Nanobody variants against a DUF309 protein from Herpetosiphon

This nanobody covers a mostly helical surface of a DUF309 domain-containing protein from Herpetosiphon, where aromatic and aliphatic side chains lie among glutamates and arginines. All structures and binding effects described here are computed, not measured.

Target sequence: MNEQEHWQGFITAFNEERFVDGVLQLEELWFPSRNDLYRGLIRLSVALNQLRLGIVDSPRQLLASAYDMLAPFETNQHNLDIRRIREYIQDCASLIPADLRTGQGRIDWDLVPRIQL

Starting nanobody: QVQLQESGGGLVQPGGSLRLSCAASGFTIGSYSMSWVRQAPGEGREWVSYILRSRGTTYYADSVKGRFTIARDNVKNTLYLLMDSLKSDDTAVYYCAREEPSSLSPSDGGEADVWGQGTQVTVSS

Here is the predicted structure of the unmutated complex.
């Protein structure tokens, strides 16, 4: 019953770039189901939030994990276009400099591609 | 230093009750989703209950639903598992865990990034 409300809450928050709010909605879906579709989207959303904030921790690793985790879900109950999302993840990952380290360089959020789900 | 420490386990007869406690240090438990996980000898881990950071929504495995209650006390920074109507199948080491679904650490059922040492619960006649 509340599953669809949480899903719509995630979609709205994600498309408005309110990634923390979207993660909270996805957690309401993830914990009772343990469905890796939701965990993959959580990792994507956290990575995008790190990029938005200019944080240089592990957004590359989170993006790679989300890419792999979403692969089995090209057919899914929400009709989400996983192939397009996985291409988007690769585009975002390509912008992260290989030598990004603590205290070096920042990612300009304005240069990160956008996606609407 | 982030730590979880369980207590309150022991030997109890079938139909009995126990309250497990999990004291958190180094972080505020209200800022994270938290869980209780159990592992019987020779078995995999079973997530038995969760309390979510968002609205404090609680979930229970079917095997414990109606008998166990998860609760958290943000003032004492402590998580509880109230266990009623215990059965021999409830015999296990019980762990509390801090859940982080974005964690890259390997896990066989969840993304817990902090674990306690566990407390033994034994249900036998």
């Amino acid at each position: 019953m509340n599953e669809q409300e949480h899903w719509q809450g995630f979609i709205t928050a994600f498309n408005e770039e309110r990634f923390v709010d979207g993660v909270l909605q996805l957690e309401e879906l993830w914990f009772p189901s343990r469905n890796d579709l939701y965990r993959g989207l959580i990792r994507l959303s956290v990575a995008l939030n790190q990029l938005r904030l200019g944080i240089v921790d592990s957004p590359r690793q989170l993006l790679a994990s989300a890419y792999d985790m979403l692969a089995p879900f090209e057919t899914n109950q929400h009709n989400l276009d996983i192939r397009r999302i996985r291409e988007y993840i690769q585009d975002c990952a390509s912008l992260i400099p290989a030598d990004l380290r603590t205290g070096q360089g920042r990612i300009d959020w304005d240069l990160v591609p956008r996606i609407q789900l | 230093q982030v730590q979880l420490q369980e207590s309150g386990g022991g030997l109890v007869q079938p139909g009995g009750s126990l309250r497990l406690s999990c004291a958190a240090s180094g972080f505020t438990i209200g800022s994270y989703s938290m869980s209780w996980v159990r592992q019987a000898p020779g078995e995999g881990r079973e997530w038995v209950s969760y309390i979510l950071r968002s609205r404090g929504t609680t979930y229970y495995a079917d095997s414990v639903k109606g008998r166990f209650t998860i609760a958290r006390d943000n003032v004492k920074n402590t998580l509880y598992l109230l266990m009623d109507s215990l059965k021999s199948d409830d015999t296990a080491v019980y762990y509390c865990a801090r859940e982080e679904p974005s964690s890259l650490s390997p896990s066989d059922g969840g993304e817990a990034d902090v674990w306690g040492q566990g407390t033994q619960v034994t249900v036998s006649s």

Numbering runs sequentially along each chain rather than following an antibody scheme. Each mutant is compared with its parent, the best design so far, and only an improvement replaces that parent. Substitutions are always in the nanobody, whose binding loops are CDR1, CDR2 and CDR3.

1. Do asparagine in place of Tyr50, histidine in place of Arg53 and phenylalanine in place of Tyr59 make the nanobody stickier? Prediction: No, far less sticky. In the parent's CDR2, Tyr50 and Tyr59 hydrogen-bond to target Arg34 and Glu28 respectively, and Arg53 forms a salt bridge with target Glu27. Losing these polar links may explain why the mutant has no reliable bound model.

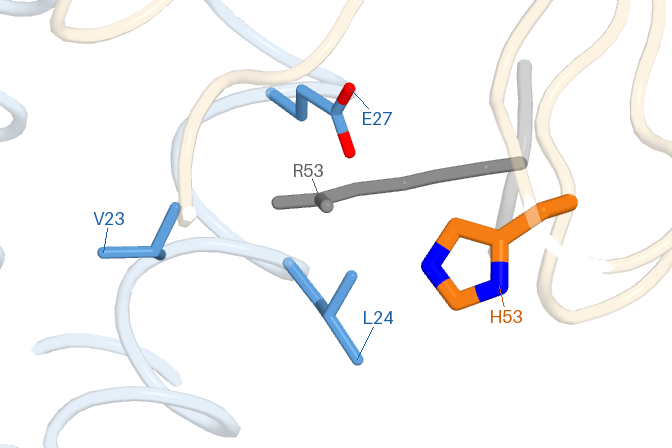
Histidine in place of Arg53 near target Val23, Leu24 and Glu27, with the old side chain gray, the new one orange and target residues blue. In every panel, a dashed line is a polar contact in that particular model; the description keeps to bonds found in a majority of the models.

2. Does binding rise with isoleucine in place of Leu52 and tyrosine in place of Pro101? Prediction: No, it falls sharply. Leu52 rests on target Glu28 and Phe31, while CDR3's Pro101 nestles against target Glu27, Trp30, Phe31 and Ile42. Tyrosine may be too large there, though the mutant's placement is uncertain.

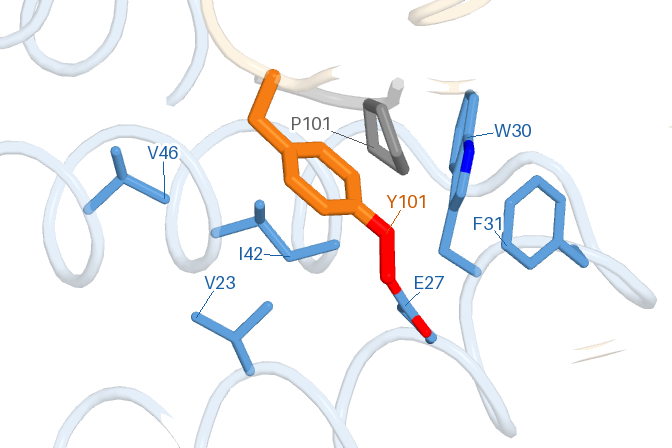
Tyrosine in place of Pro101, near target Trp30, Phe31 and Ile42.

3. Do tyrosine in place of Arg53 and tryptophan in place of Pro101 leave affinity intact? Prediction: No, affinity drops steeply. No convincing complex emerges, plausibly because the charge paired with target Glu27 disappears while a bulky ring replaces the compact proline.

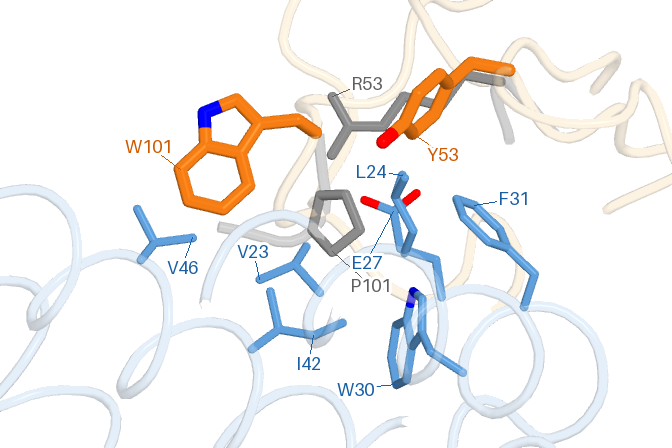
Tyr53 and Trp101 substitutions overlaid on the parent's pose, near target Leu24, Glu27 and Trp30.

4. Does binding survive glutamate in place of Leu52 and glycine in place of Ser54 intact? Prediction: No, it weakens greatly. Both parent residues meet target Glu28, Ser54 through a hydrogen bond. The new contacts are uncertain, but glycine lacks the hydroxyl and glutamate could repel Glu28.

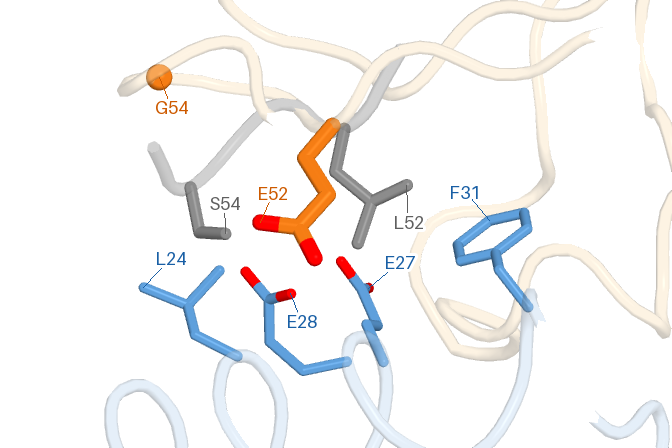
Glu52 and Gly54 substitutions overlaid on the parent's pose, near target Leu24, Glu28 and Phe31.

5. Do valine in place of Glu99 and aspartate in place of Ser103 make the nanobody stickier? Prediction: Yes, stickier. In CDR3, position 99 gives up a salt bridge with target Arg34 and now touches target Trp30 as well as Phe31. Position 103 keeps its backbone hydrogen bond to target Arg43. A nonpolar side chain probably suits the aromatic patch, although neither substitution is tested alone. Both carry forward.

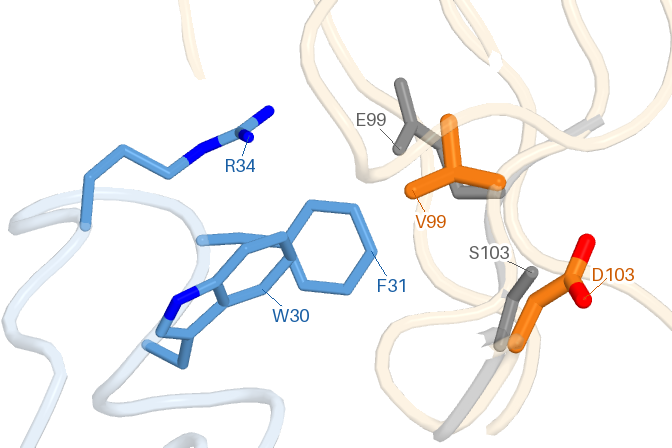
Val99 and Asp103 substitutions, with target Trp30, Phe31 and Arg34.

6. Does binding rise with aspartate in place of Arg55, isoleucine in place of Leu104 and glutamate in place of Gly110? Prediction: No, it falls a long way. In the parent, Arg55 touches target Met1, Leu104 lies against target Arg43, Gln61 and Leu62, and Gly110 grazes target Arg39 and Arg43. Altered charge, packing or loop shape could each matter, and there is no dependable structure to tell them apart.

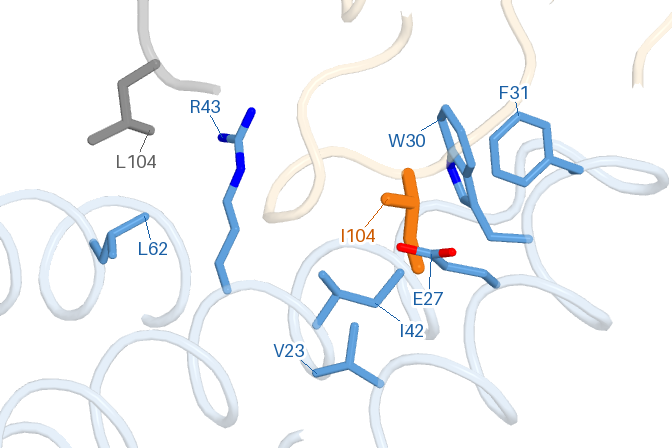
Isoleucine in place of Leu104, overlaid on the parent's pose with target Arg43 and Leu62.

7. Do tyrosine in place of Leu52 and tryptophan in place of Ser54 leave affinity intact? Prediction: No, affinity drops heavily. This part of the parent's CDR2 lies against target Leu24, Glu27, Glu28 and Phe31. Adding large rings together may crowd it, though the mutant cannot be placed reliably.

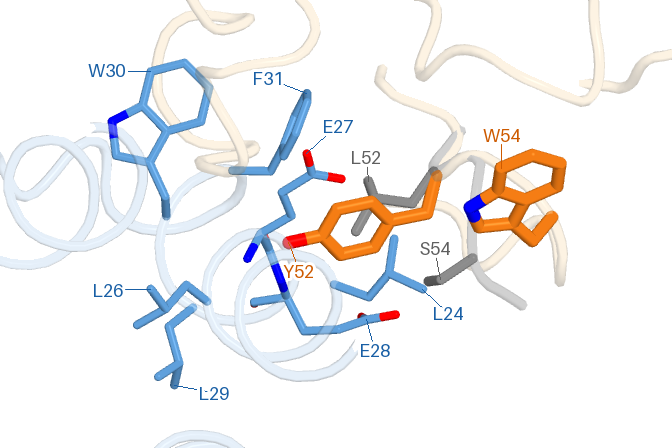
Tyr52 and Trp54 substitutions overlaid on the parent's pose, near target Leu24, Glu28 and Phe31.

8. Does binding survive threonine in place of both Pro101 and Glu111 intact? Prediction: No, it weakens severely. The parent's Pro101 fits against target Trp30, Phe31 and Ile42, and Glu111 forms salt bridges with target Arg34 and Arg39. The mutant's binding mode is unresolved, perhaps because CDR3 loses both proline's rigidity and that charge.

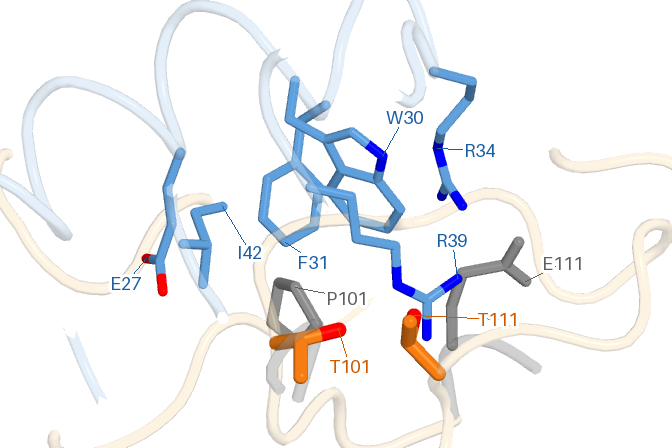
Thr101 and Thr111 substitutions overlaid on the parent's pose, near target Trp30, Arg34 and Arg39.

9. Do leucine in place of Val99 and glycine in place of Glu111 make the nanobody stickier? Prediction: Yes, stickier. Leu99 keeps target Phe31 but loses Trp30, and Gly111 gives up the salt bridges, only brushing target Trp30 and Arg39. Meanwhile, Gly110 gains a backbone hydrogen bond to target Arg34, and the binder's Glu100 no longer sits near the like-charged target Glu27. The loop may be settling more comfortably. Both substitutions carry forward.

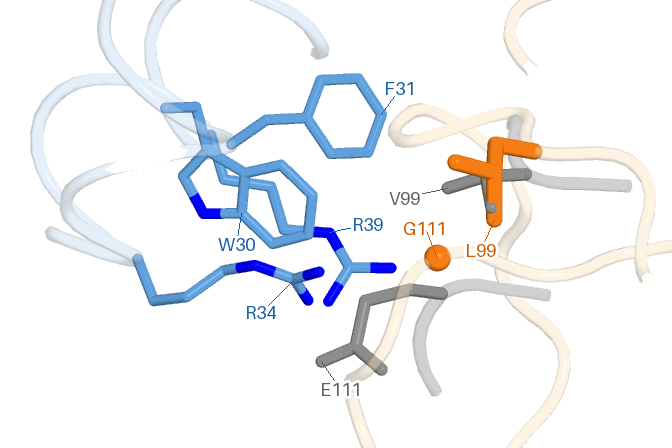
Leu99 and Gly111 substitutions, with target Trp30, Phe31, Arg34 and Arg39.

10. Does binding rise with glutamate in place of Ser33, phenylalanine in place of Tyr50 and isoleucine in place of Leu52? Prediction: No, it falls sharply. All three parent residues touch target Phe31, and Tyr50 hydrogen-bonds to its backbone. Removing that hydroxyl and putting a charge beside the ring could explain the lack of a credible complex.

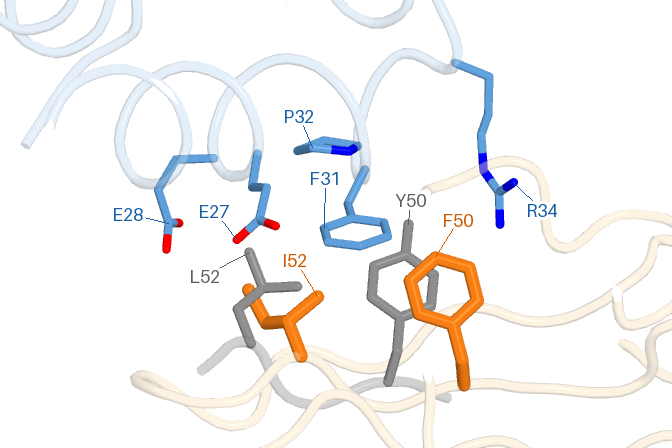
Phe50 and Ile52 substitutions, near target Glu28, Phe31 and Pro32.

11. Do threonine in place of Ser54, glycine in place of Tyr59 and valine in place of Leu99 leave affinity intact? Prediction: No, affinity actually increases. Val99 regains target Trp30. Position 54 loses its hydrogen bond to target Glu28 and position 59 lets go of target Pro32, but the binder's Thr57 and Tyr50 now press against those residues respectively. The new packing may outweigh the losses, even with Glu100 back near target Glu27. All three substitutions carry forward.

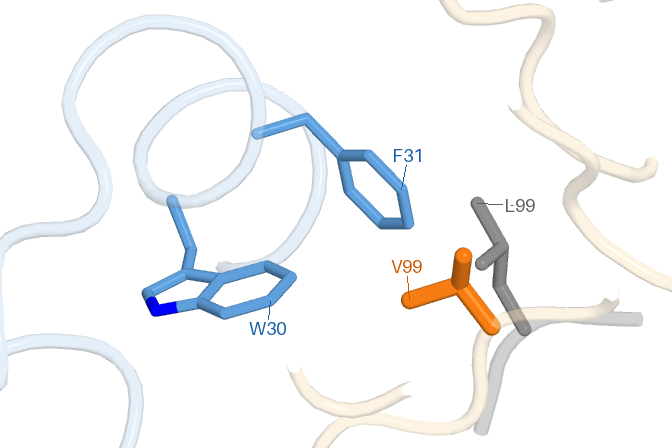
Valine in place of Leu99, beside target Trp30 and Phe31.

12. Does binding survive leucine in place of Val99 and lysine in place of Gly110 intact? Prediction: No, it weakens greatly. Leu99 again loses target Trp30, and the binder's Ser33 leaves target Phe31. Lys110 keeps the backbone bond to target Arg34 but brings positive charge near it. Since Leu99 featured in an earlier improvement, repulsion from lysine is a reasonable but unproven explanation.

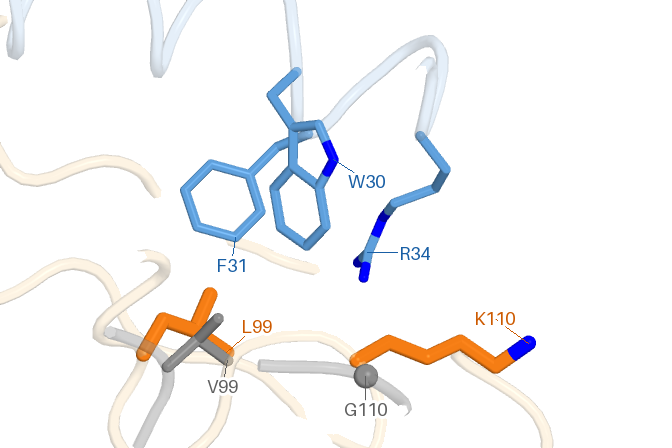
Leu99 and Lys110 substitutions, with target Trp30, Phe31 and Arg34.

13. Do leucine in place of Arg53, tyrosine in place of Thr57 and glutamine in place of Pro101 make the nanobody stickier? Prediction: No, much less sticky. Leucine cannot reproduce the salt bridge to target Glu27. Thr57's hydrogen bond to target Glu28 and proline's fit on the aromatic patch are probably lost too, though no trustworthy pose shows it.

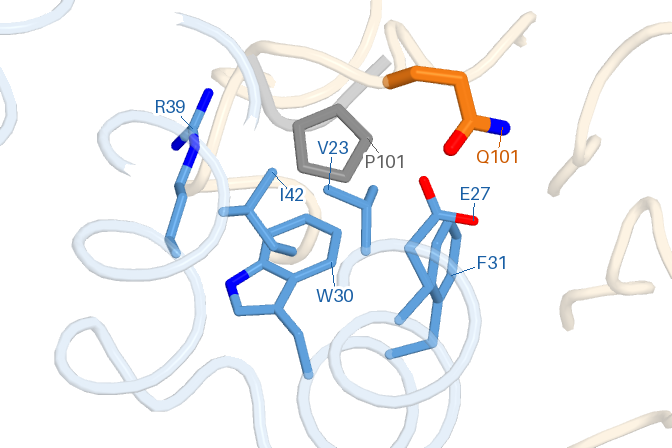
Glutamine in place of Pro101, overlaid on the parent's pose near target Trp30, Phe31 and Ile42.

14. Does binding rise with isoleucine in place of Ser33, leucine in place of Arg53 and tyrosine in place of Pro101? Prediction: No, it falls steeply. Small residues touching target Phe31 from CDR1 and CDR3 grow larger, and target Glu27 loses its charged partner. Either effect might explain why no clear bound arrangement appears.

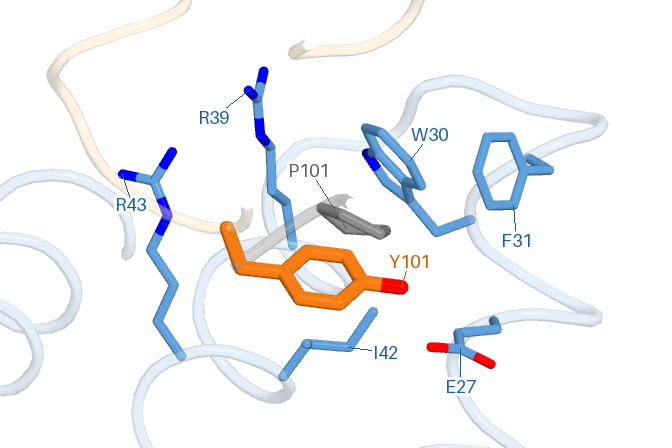
Tyrosine in place of Pro101, with target Trp30, Phe31, Arg39 and Arg43.

15. Do serine in place of Thr57 and aspartate in place of Gly110 leave affinity intact? Prediction: Yes, affinity is about the same. Serine preserves the hydrogen bond to target Glu28 but not the packing. Asp110 retains the backbone bond to target Arg34 and adds a salt bridge with it. The changes may offset each other or simply matter little, and the parent stays.

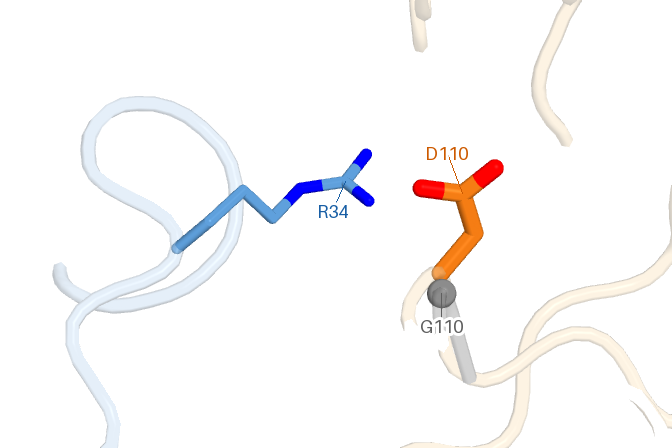
Aspartate in place of Gly110, beside target Arg34.

16. Does binding survive methionine in place of Thr54 and glutamine in place of Gly109 intact? Prediction: Yes, essentially intact. Methionine rests on target Leu24, which threonine only grazes, while position 109 still has no lasting contact. The binder's Asp108 gains a salt bridge with target Arg39, but Pro101 loses target Phe31. With no net benefit, neither substitution is kept.

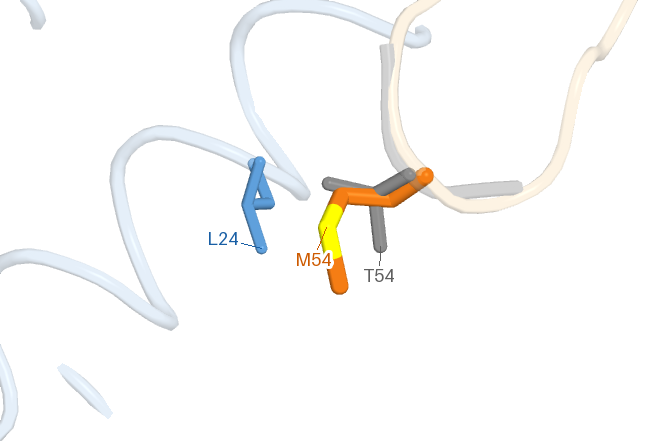
Methionine in place of Thr54, beside target Leu24.

17. Do glycine in place of Ser33, arginine in place of Tyr50 and asparagine in place of Gly109 make the nanobody stickier? Prediction: No, far less sticky. Ser33 and Tyr50 flank target Phe31 in the parent, whereas Gly109 has no steady partner. The mutant's position is uncertain, but it probably covers Phe31 less well.

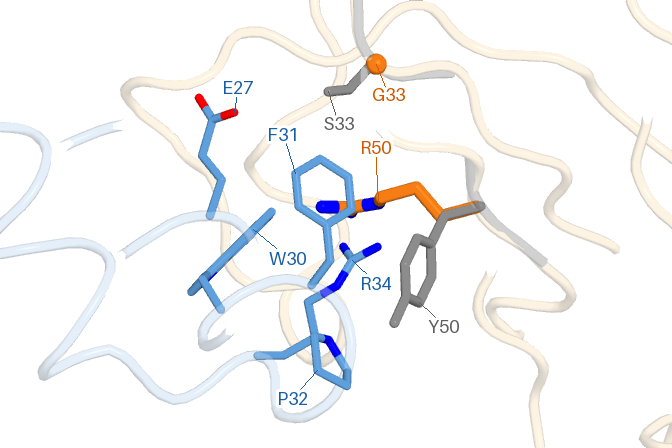
Gly33 and Arg50 substitutions overlaid on the parent's pose, near target Phe31, Pro32 and Arg34.

18. Does binding rise with tyrosine in place of Pro101 and valine in place of Ser102? Prediction: No, it falls drastically. The parent's Pro101 combines nonpolar packing with backbone hydrogen bonds to target Arg39 and Arg43, and Ser102 touches target Val46. As with every mutant lacking this proline, no reliable complex results, suggesting that its shape matters.

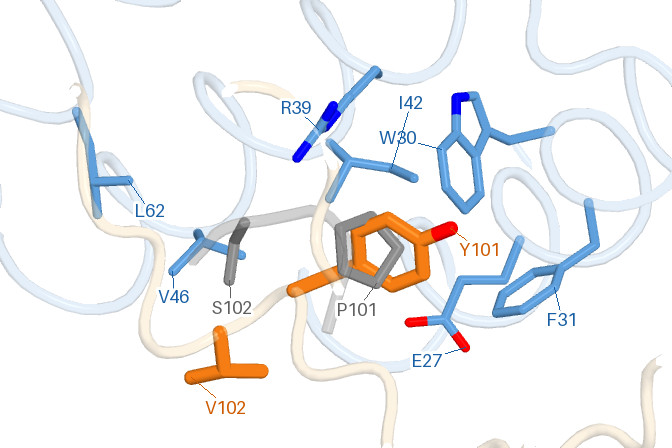
Tyr101 and Val102 substitutions overlaid on the parent's pose, near target Trp30, Ile42 and Val46.

The best design overall is mutant 11, predicted to bind far better than the start. It differs from the start by Thr54, Gly59, Val99, Asp103 and Gly111.

Its sequence: QVQLQESGGGLVQPGGSLRLSCAASGFTIGSYSMSWVRQAPGEGREWVSYILRTRGTTGYADSVKGRFTIARDNVKNTLYLLMDSLKSDDTAVYYCARVEPSDLSPSDGGGADVWGQGTQVTVSS

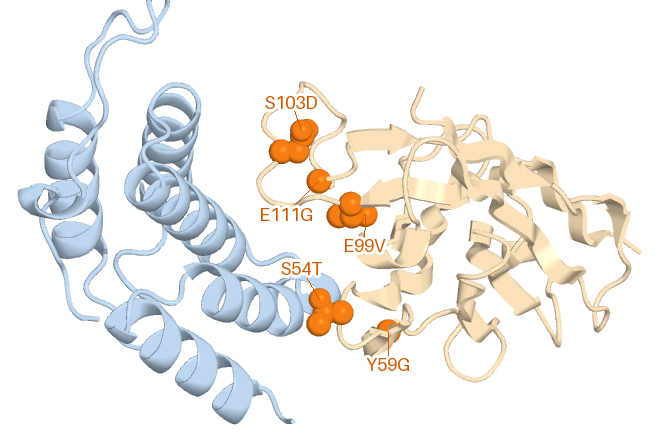
The whole final complex, with the target pale blue, the nanobody pale orange and side chains that differ from the start as orange spheres.

The predictions favor a binder that covers target Trp30 and Phe31 with closely fitting, uncharged side chains: small Ser33, aromatic Tyr50, aliphatic Leu52 and Val99, and compact Pro101. Around that core, they favor a positive residue at 53 facing target Glu27, a small hydroxyl-bearing one at 57 facing target Glu28, and leucine at 104 against target Gln61 and Leu62. The CDR3 backbone engages target Arg34, Arg39 and Arg43, so salt bridges from 99 and 111 appear dispensable, while position 54 accepts serine, threonine or methionine.

They argue against replacing Pro101 or Arg53, crowding 52 and 54 with large rings, or bringing like charges toward target Glu28 or Arg34. Because every mutant combines substitutions, each of these preferences remains an inference.